Antibody variants against a PadR family transcriptional regulator

The target was a PadR family transcriptional regulator from Eubacteriales, possibly a single domain of the full protein, with this sequence: MENSSPLTEALFYILLAVRTPNHGYGIIQDINEMTGGRVVLGPGTLYGAINSMLTKGWISLYSEDKESRKKKEYLLTKIGREIFEQEVNRLNELVENAKKMAEEKEMRKC

Its site comprised two helical stretches, a neighbouring strand and loops, and a segment near the amino terminus. The starting binder was an antibody Fv: VH: QVQLVQSGAEVKKPGASVKVSCKAFGYTFTSNLIHWVRQAPGQGLEWVGWINPDDGETNYAQKFQGRVTMTRDTSISTAYMELSRLRSDDTAVYYCARLNSREVGLDIWGQGTMVTVSS VL: DIQMTQSPSSVSASVGDRVTIACRASESIIDLLNWYQQRPGKAPQLLIYAASSLQSGVPSRFSGSGSGTDFTLTINSLQPEDFATYYCQQVLMLPLTFGGGTKLEIK

Folding the sequences together gives this model.
């Protein structure tokens, strides 16, 4: 496929954090924990990204029927899962190519 | 080959409803949003809404809220748009289009369905 | 809602000319701007996404530029098949909105 543009790191981790229903502060907290504090999202950046992903259909607004309507949760859609998996595949290709370059020492045996 | 094929032209009276179909070929139907866009004769493009074919989630432009219903049948890879309580200013060509999820562009369009509303 | 304003509404040009079409958003849309071409009697076709990225199969004489609120579509060395109507579209937020169109006519 012609989808060569990488996800930003923020978008990548937000998609990862909403594989199960999650609210805004939970997303920020999960990303912080997953990255050992390296990736810290401000609320403005988070909700800008959420709005973009809702527009694209990558995530959806999720809610429980009997729970309070005051708390918004977001959940990865199938479209969003496929975007995430495409990005993981792209990253794996990069890592595999880097490993091949590190193995150049062994090419001299040929 | 990737394409969207729409149902044929419709002539309706004011107050009636119309249901336009859009059948997808050559790609996984549930992997992309389907958008609906209309164009009145001699006029520009107007976004009507979208449907996520996987879960049926929809979003409609405010102008059409309450009059439009978008559905799909995944077993035949077909999306539908129904517009009710038609008025003469609903006369337009109605297009379905696939959103490329990564590049965020409507990259495949149906041929369009002319809906004429006249008394 | 984000309003998209295109100018000019029409332009007359000759084969071989360079044409520039402008699109302005009522608020910043970053680079989330698409361009479509619609030939008479046909469905629109995607030309450019993300302000400057060419869709597969689009000739290199088409280019897009801009960010924020001001965007430009440029066609270098017009060909007979380029006489059509061009629309910009923002994809930052719902409802998606199109510019009013620019009709490119043969002189």
């Amino acid at each position: 496929m012609e989808n060569s543009s990488p996800l930003t790191e923020a978008l990548f981790y937000i998609l990862l954090a909403v594989r199960t229903p999650n609210h805004g502060y939970g997303i920020i907290q999960d990303i912080n924990e997953m990255t050992g504090g390296r990736v810290v999202l401000g609320p403005g950046t988070l909700y800008g990204a959420i709005n973009s992903m809702l527009t694209k259909g990558w995530i959806s607004l999720y809610s429980e029927d009997k729970e309070s309507r005051k708390k918004k949760e977001y959940l990865l859609t199938k479209i969003g899962r496929e975007i995430f998996e495409q990005e993981v595949n792209r990253l794996n290709e990069l890592v595999e190519n880097a490993k091949k370059m590190a193995e150049e020492k062994e090419m001299r045996k040929c | 080959q990737v394409q969207l094929v729409q149902s044929g032209a419709e002539v309706k009276k004011p107050g009636a409803s119309v249901k336009v179909s859009c059948k997808a070929f050559g790609y996984t139907f549930t992997s992309n949003l389907i958008h609906w866009v209309r164009q009145a004769p001699g006029q520009g493009l107007e976004w009507v809404g979208w449907i996520n074919p996987d879960d049926g989630e929809t979003n409609y432009a405010q102008k059409f809220q309450g009059r439009v219903t978008m559905t799909r049948d995944t077993s035949i890879s077909t999306a539908y748009m129904e517009l009710s309580r038609l008025r003469s200013d609903d006369t337009a060509v109605y297009y379905c289009a696939r959103l490329n999820s990564r590049e965020v562009g409507l990259d495949i369009w149906g041929q369009g369905t002319m809906v004429t509303v006249s008394s | 809602d984000i309003q998209m304003t295109q100018s000019p509404s029409s332009v007359s040009a000759s084969v071989g000319d360079r044409v520039t079409i402008a699109c302005r958003a009522s608020e910043s849309i970053i680079d989330l701007l698409n361009w479509y071409q619609q030939r008479p009697g046909k469905a629109p076709q995607l030309l450019i996404y993300a302000a400057s990225s060419l869709q597969s199969g689009v000739p290199s004489r088409f280019s897009g530029s801009g960010s924020g609120t001001d965007f430009t579509l440029t066609i270098n060395s017009l060909q007979p098949e380029d006489f059509a109507t061009y629309y910009c579209q923002q994809v930052l937020m719902l409802p998606l909105t199109f510019g009013g169109g620019t009709k490119l006519e043969i002189k």

All structures and binding effects reported here were predicted by computation, and none was measured experimentally. Antibody residues carry the prefix H: (heavy) or L: (light) and are numbered sequentially along each chain, while target residues have no prefix. The heavy chain initially faced Lys56 to Trp58, the helix beginning at Lys78 and the amino-terminal segment, and CDR-L3 met Thr55. Each mutant was built on, and compared with, the best design so far, termed the incumbent.

The CDR-H1 substitutions H:S31G and H:N32S were predicted to impair binding severely. H:Ser31 had hydrogen bonded to Glu82 and H:Asn32 had grazed Ile79, whereas the mutant could not be placed reliably on the target. Loss of the serine hydroxyl was a plausible cause, although either substitution might have altered the loop.

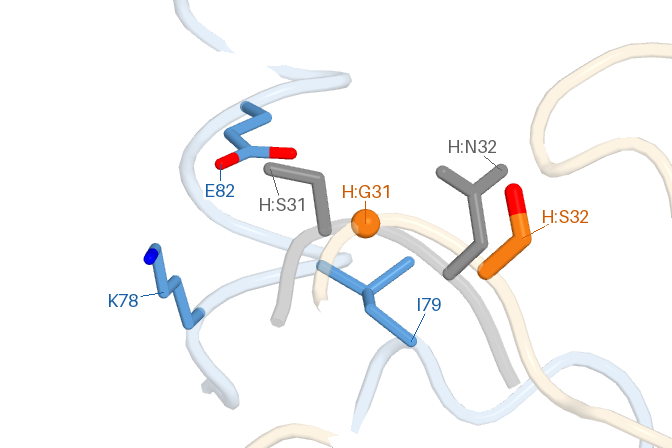
H:S31G and H:N32S near Lys78, Ile79 and Glu82, with old side chains in gray, new ones in orange and target residues in blue. Dashes in these pictures mark polar contacts in a single prediction; the text goes by what most predictions agree on, which may be fewer bonds.

With H:T28V in CDR-H1 and H:N52V in CDR-H2, the antibody greatly underperformed in silico. H:Thr28 had only brushed Lys78, and H:Asn52 had lain lightly against Gly57, Thr77 and Ile79. Both polar side chains became hydrophobic and no dependable pose emerged, but such slight contacts did not explain so large a loss.

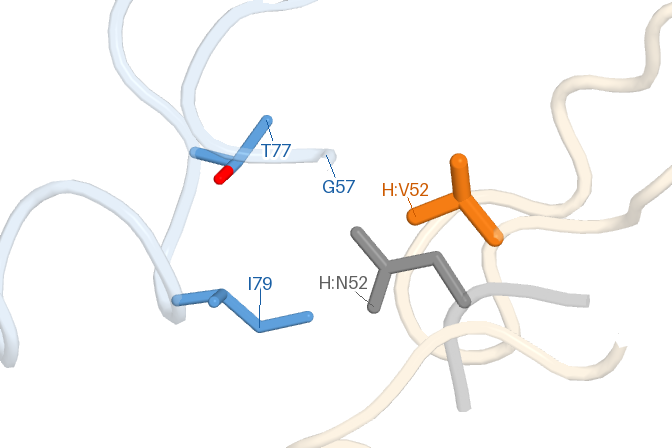
H:N52V beside Gly57, Thr77 and Ile79.

In CDR-L3, L:L92Y left predicted binding essentially unchanged. Tyrosine kept the leucine's backbone hydrogen bond to Thr55 and added another to Asn51, while H:Arg102 gained contact with Ser4. These additions brought no evident advantage, and leucine was retained.

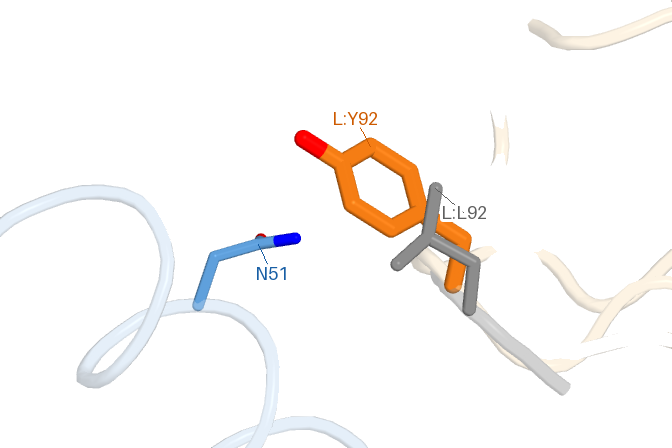
L:L92Y beside Asn51.

Combining H:L99F and H:S101R in CDR-H3 produced a large predicted loss. H:Leu99 had skimmed Lys56, and H:Ser101 had rested against Ile83 while its backbone bonded to Trp58. The mutant's placement was uncertain, perhaps because one or both larger side chains crowded a closely fitting loop.

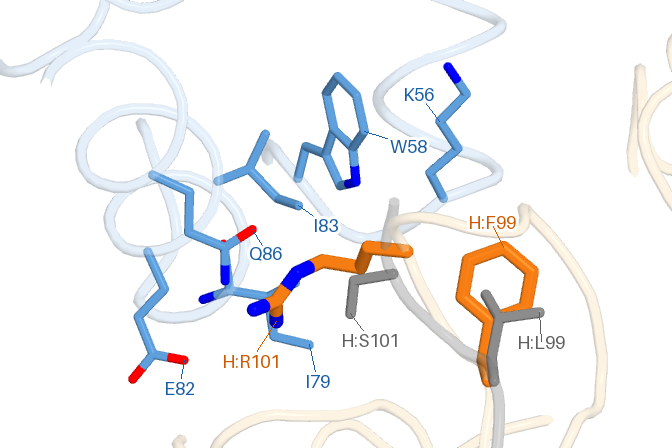
H:L99F and H:S101R laid onto the earlier design's pose, near Lys56, Trp58, Ile79, Glu82, Ile83 and Gln86.

The CDR-H1 mutant carrying H:T30E and H:S31H was a far poorer predicted binder. The original residues had hydrogen bonded to Lys78 and Glu82, respectively, and their replacement left no trustworthy model of the complex. Glutamate could in principle pair with lysine, but short hydroxyl side chains may have fitted this helix better.

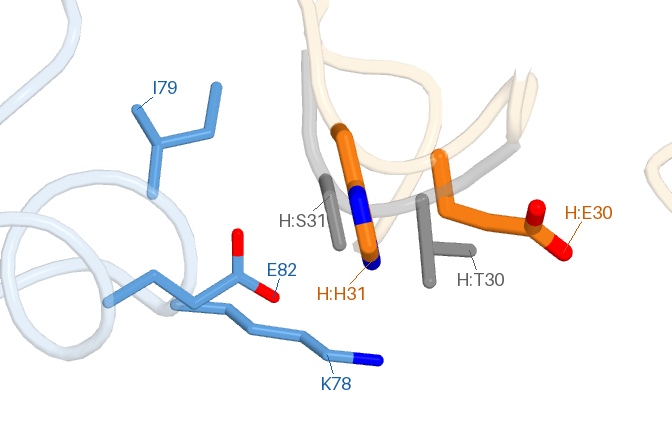
H:T30E and H:S31H near Lys78, Ile79 and Glu82.

L:M93F, in CDR-L3, outperformed the starting design in silico and became the incumbent. Methionine had made only glancing contact with Asn51 and Thr55, whereas phenylalanine packed against Asn51. In addition, H:Leu99 settled on Lys56, L:Leu92 met Ser52, and the L:Val91 backbone bonded to Thr55. The rigid ring may have seated the loop better than flexible methionine did.

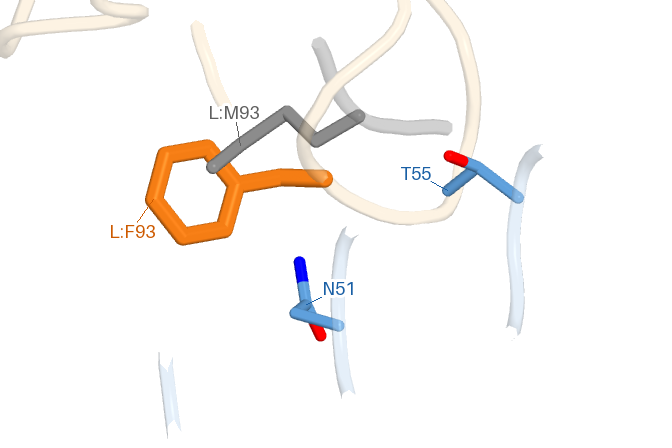
L:M93F beside Asn51 and Thr55.

Together, H:S101A in CDR-H3 and L:L32D in CDR-L1 gave a predicted gain, and both were carried forward. H:Ala101 preserved the backbone bond to Trp58 and packed against Ile83, a contact that serine lacked in the incumbent. L:Leu32 had grazed Ser52, but aspartate found no stable partner. A backbone bond to Thr55 passed from L:Val91 to L:Leu92, and the packing of H:Leu99 on Lys56 and L:Leu96 on Thr55 lapsed. A methyl group plausibly suited hydrophobic Ile83, though neither substitution was tested alone.

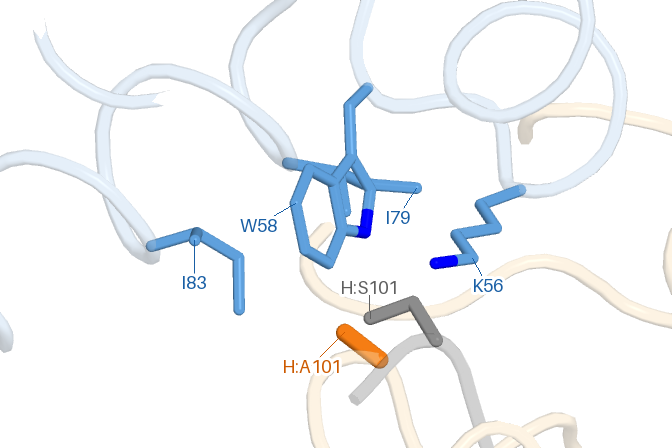
H:S101A among Lys56, Trp58, Ile79 and Ile83.

On its own, H:S31A was predicted to weaken binding sharply. The hydroxyl that had bonded to Glu82 was gone, and the antibody had no well-defined pose. Because alanine otherwise resembles serine, this suggested that the hydrogen bond mattered, consistent with the earlier mutants bearing glycine or histidine here.

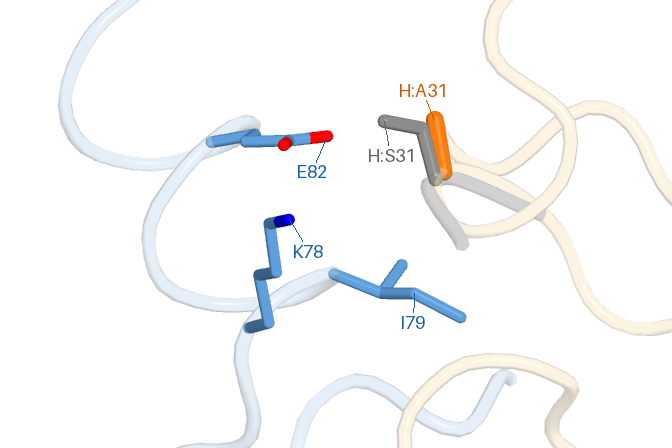
H:S31A near Lys78, Ile79 and Glu82.

The CDR-H1 substitution H:L33Q underperformed by a wide margin in silico. Leucine had packed against Gly57 and Ile79, and glutamine yielded no credible arrangement of the complex. Its polar amide was probably ill suited to this nonpolar patch.

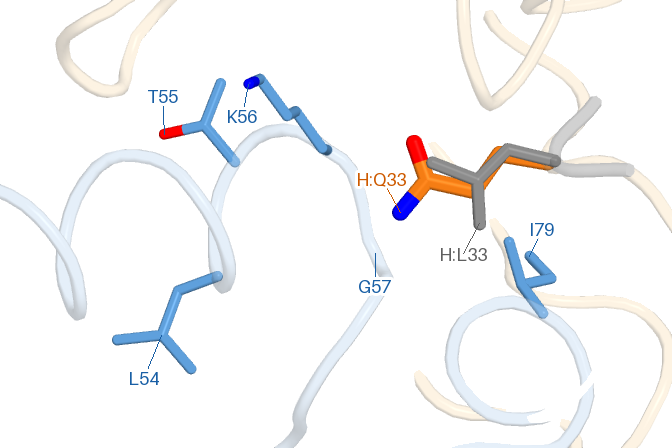
H:L33Q with Leu54 to Gly57 and Ile79.

At the same position, H:L33Y made a much poorer predicted binder. The leucine's fit against Gly57 and Ile79 again gave way to an uncertain pose. Taken with glutamine, the bulky tyrosine suggested a need for both hydrophobic character and moderate size.

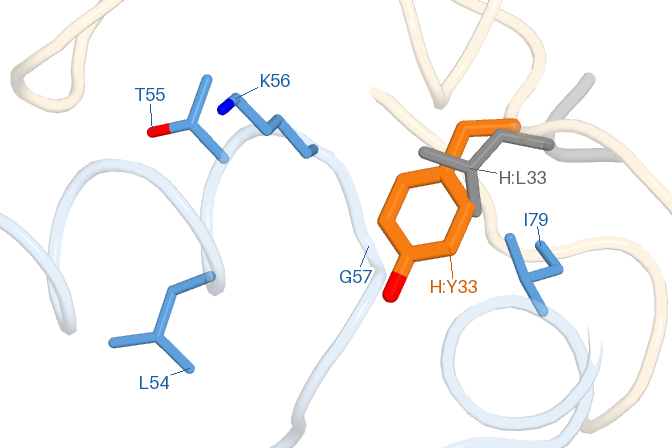
H:L33Y with Leu54 to Gly57 and Ile79.

H:V104G, in CDR-H3, was predicted to improve binding greatly and became the incumbent. Valine had packed against Lys56, which glycine scarcely reached. However, H:Leu33 and H:Leu99 now lay against that lysine and L:Asp32 hydrogen bonded to Ser52, although L:Leu92 lost its backbone bond to Thr55. Removing the branched side chain apparently let the surrounding loops fit more closely.

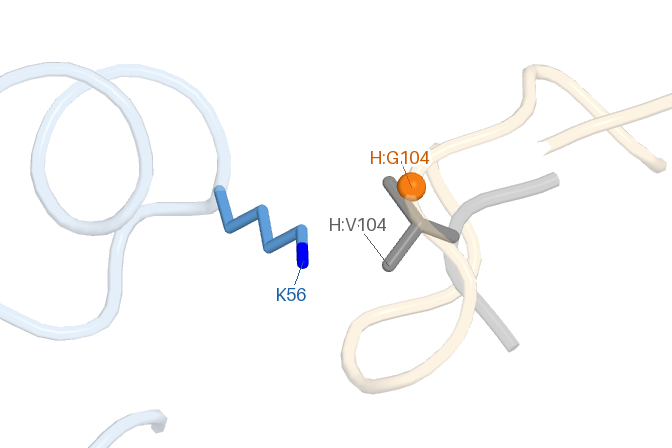
H:V104G beside Lys56.

The conservative substitution L:L92I resulted in a predicted loss. Leucine had packed against Asn51 and Ser52, whereas isoleucine merely brushed these residues, Gly48 and Thr55. Branching closer to the backbone may have kept it from lying along the helix.

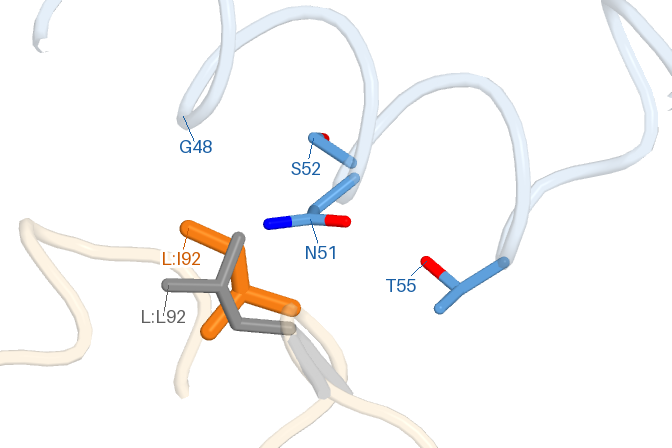
L:L92I near Gly48, Asn51, Ser52 and Thr55.

Pairing L:L92Y with L:L96V in CDR-L3 yielded a better predicted binder, which replaced the incumbent. Where leucine had covered Asn51 and Ser52, tyrosine lay against Gly48 and Ser52, and its backbone bonded to Thr55 and to the Ser52 backbone. The shorter L:Val96 largely withdrew from Thr55. Meanwhile, H:Trp50 bonded to the Thr55 backbone, L:Asp32 formed a salt bridge with Lys56, and L:Phe93 took over from L:Val91 in backbone bonding to Thr55. Since L:L92Y had earlier been neutral, the gain may have reflected room made by valine or the intervening substitutions, and could not be assigned to either residue alone.

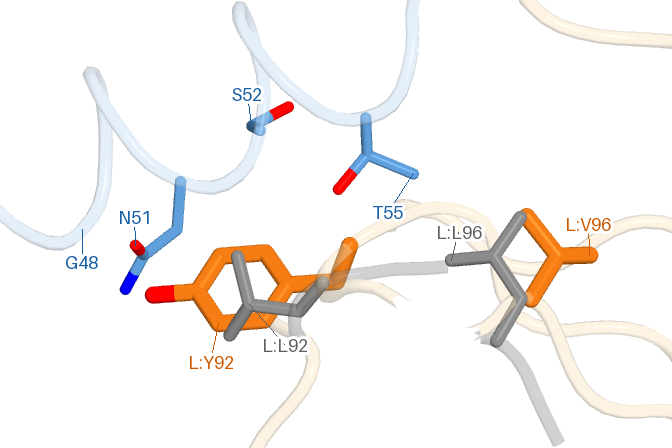
L:L92Y and L:L96V with Gly48, Asn51, Ser52 and Thr55.

The CDR-L3 mutant with L:Y92Q and L:L94S roughly matched the incumbent in silico and was not adopted. Glutamine exchanged the tyrosine's packing and its Ser52 bond for a hydrogen bond to the Gly48 backbone, and serine gave up the leucine's packing on Thr55. Both positions kept their backbone bonds to Thr55, though L:Phe93 lost its own. The new polar contact may have offset these losses.

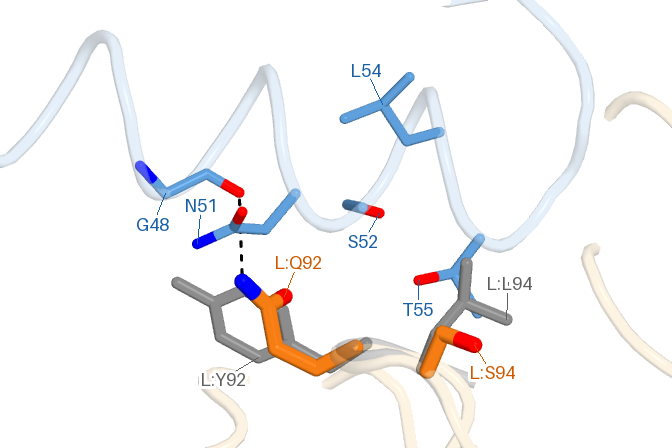
L:Y92Q and L:L94S with Gly48, Asn51, Ser52, Leu54 and Thr55.

L:F93V made little difference to predicted binding, so phenylalanine stayed. Valine maintained both the packing on Asn51 and the backbone bond to Thr55, although L:Tyr92 no longer packed against Ser52. An aromatic ring thus seemed dispensable here in this background.

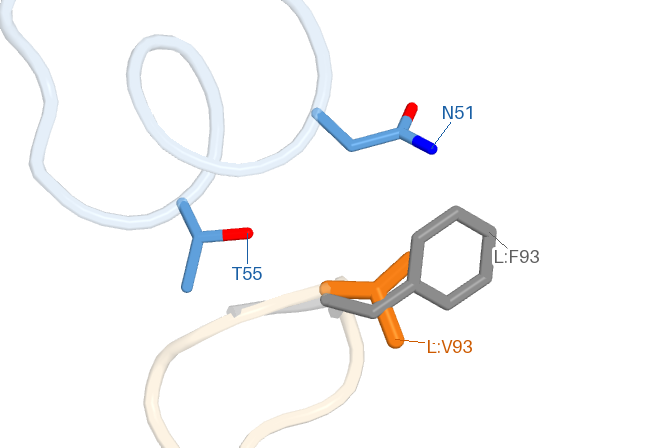
L:F93V beside Asn51 and Thr55.

Introducing H:R102L in CDR-H3 with L:D32T in CDR-L1 caused a large predicted loss. H:Arg102 had bonded to the backbones of Ser5 and Pro6 while lying across Leu7, Trp58 and Ile83, and L:Asp32 had engaged Ser52 and Lys56. Neither replacement held a lasting contact. The antibody shifted, costing L:Tyr92 its Gly48 packing and Ser52 bond, and L:Phe93 its Thr55 bond. Loss of the arginine's polar reach, the aspartate's charge or both could have been responsible.

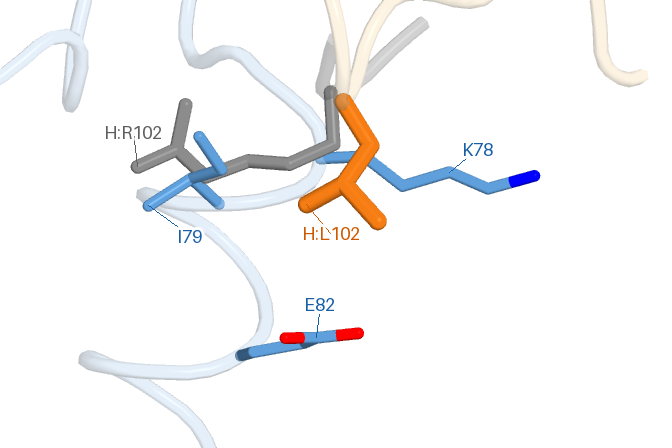
H:R102L near Lys78, Ile79 and Glu82, with the old binder laid onto the new pose.

The best design overall therefore carried H:S101A, H:V104G, L:L32D, L:L92Y, L:M93F and L:L96V. It was a far better predicted binder than the starting antibody, with a confidently modelled interface and this sequence: VH: QVQLVQSGAEVKKPGASVKVSCKAFGYTFTSNLIHWVRQAPGQGLEWVGWINPDDGETNYAQKFQGRVTMTRDTSISTAYMELSRLRSDDTAVYYCARLNAREGGLDIWGQGTMVTVSS VL: DIQMTQSPSSVSASVGDRVTIACRASESIIDDLNWYQQRPGKAPQLLIYAASSLQSGVPSRFSGSGSGTDFTLTINSLQPEDFATYYCQQVYFLPVTFGGGTKLEIK

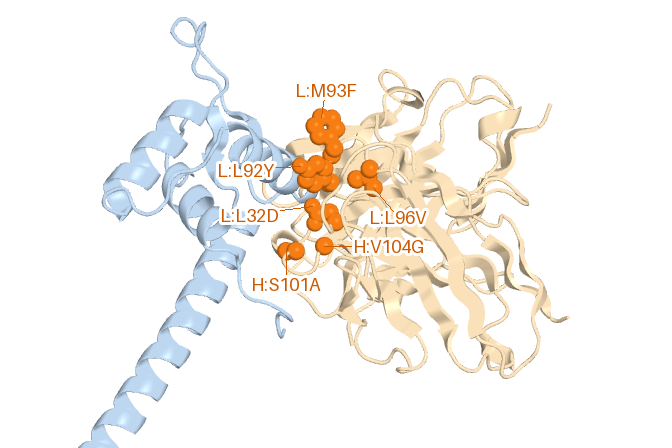
The final complex, with the target in pale blue, the binder in pale orange and side chains that differ from the start as orange spheres.

On the heavy chain, the predictions favoured a small hydroxyl side chain at H:Ser31 for Glu82 and a medium-sized hydrophobe at H:Leu33 for Lys56, Gly57 and Ile79. H:Thr30 and H:Asp54 met Lys78, and H:Trp50 engaged Thr55 and Gly57. The preferred CDR-H3 combined the small H:Ala101 and H:Gly104 with H:Leu99 against Lys56 and the long H:Arg102 reaching the amino-terminal backbone.

On the light chain, they favoured designs with the acidic L:Asp32 facing Ser52 and Lys56, and with the backbone from L:Tyr92 to L:Leu94 bonded to Thr55, a stretch that tolerated several different side chains. They argued against removing the H:Ser31 hydroxyl, replacing H:Leu33 with a polar or bulky residue, restoring valine at H:Gly104, or placing isoleucine at L:Tyr92. On the less certain evidence of paired substitutions, they also disfavoured valines at H:Thr28 and H:Asn52, added bulk at H:Leu99 and H:Ala101, and uncharged replacements for H:Arg102 and L:Asp32.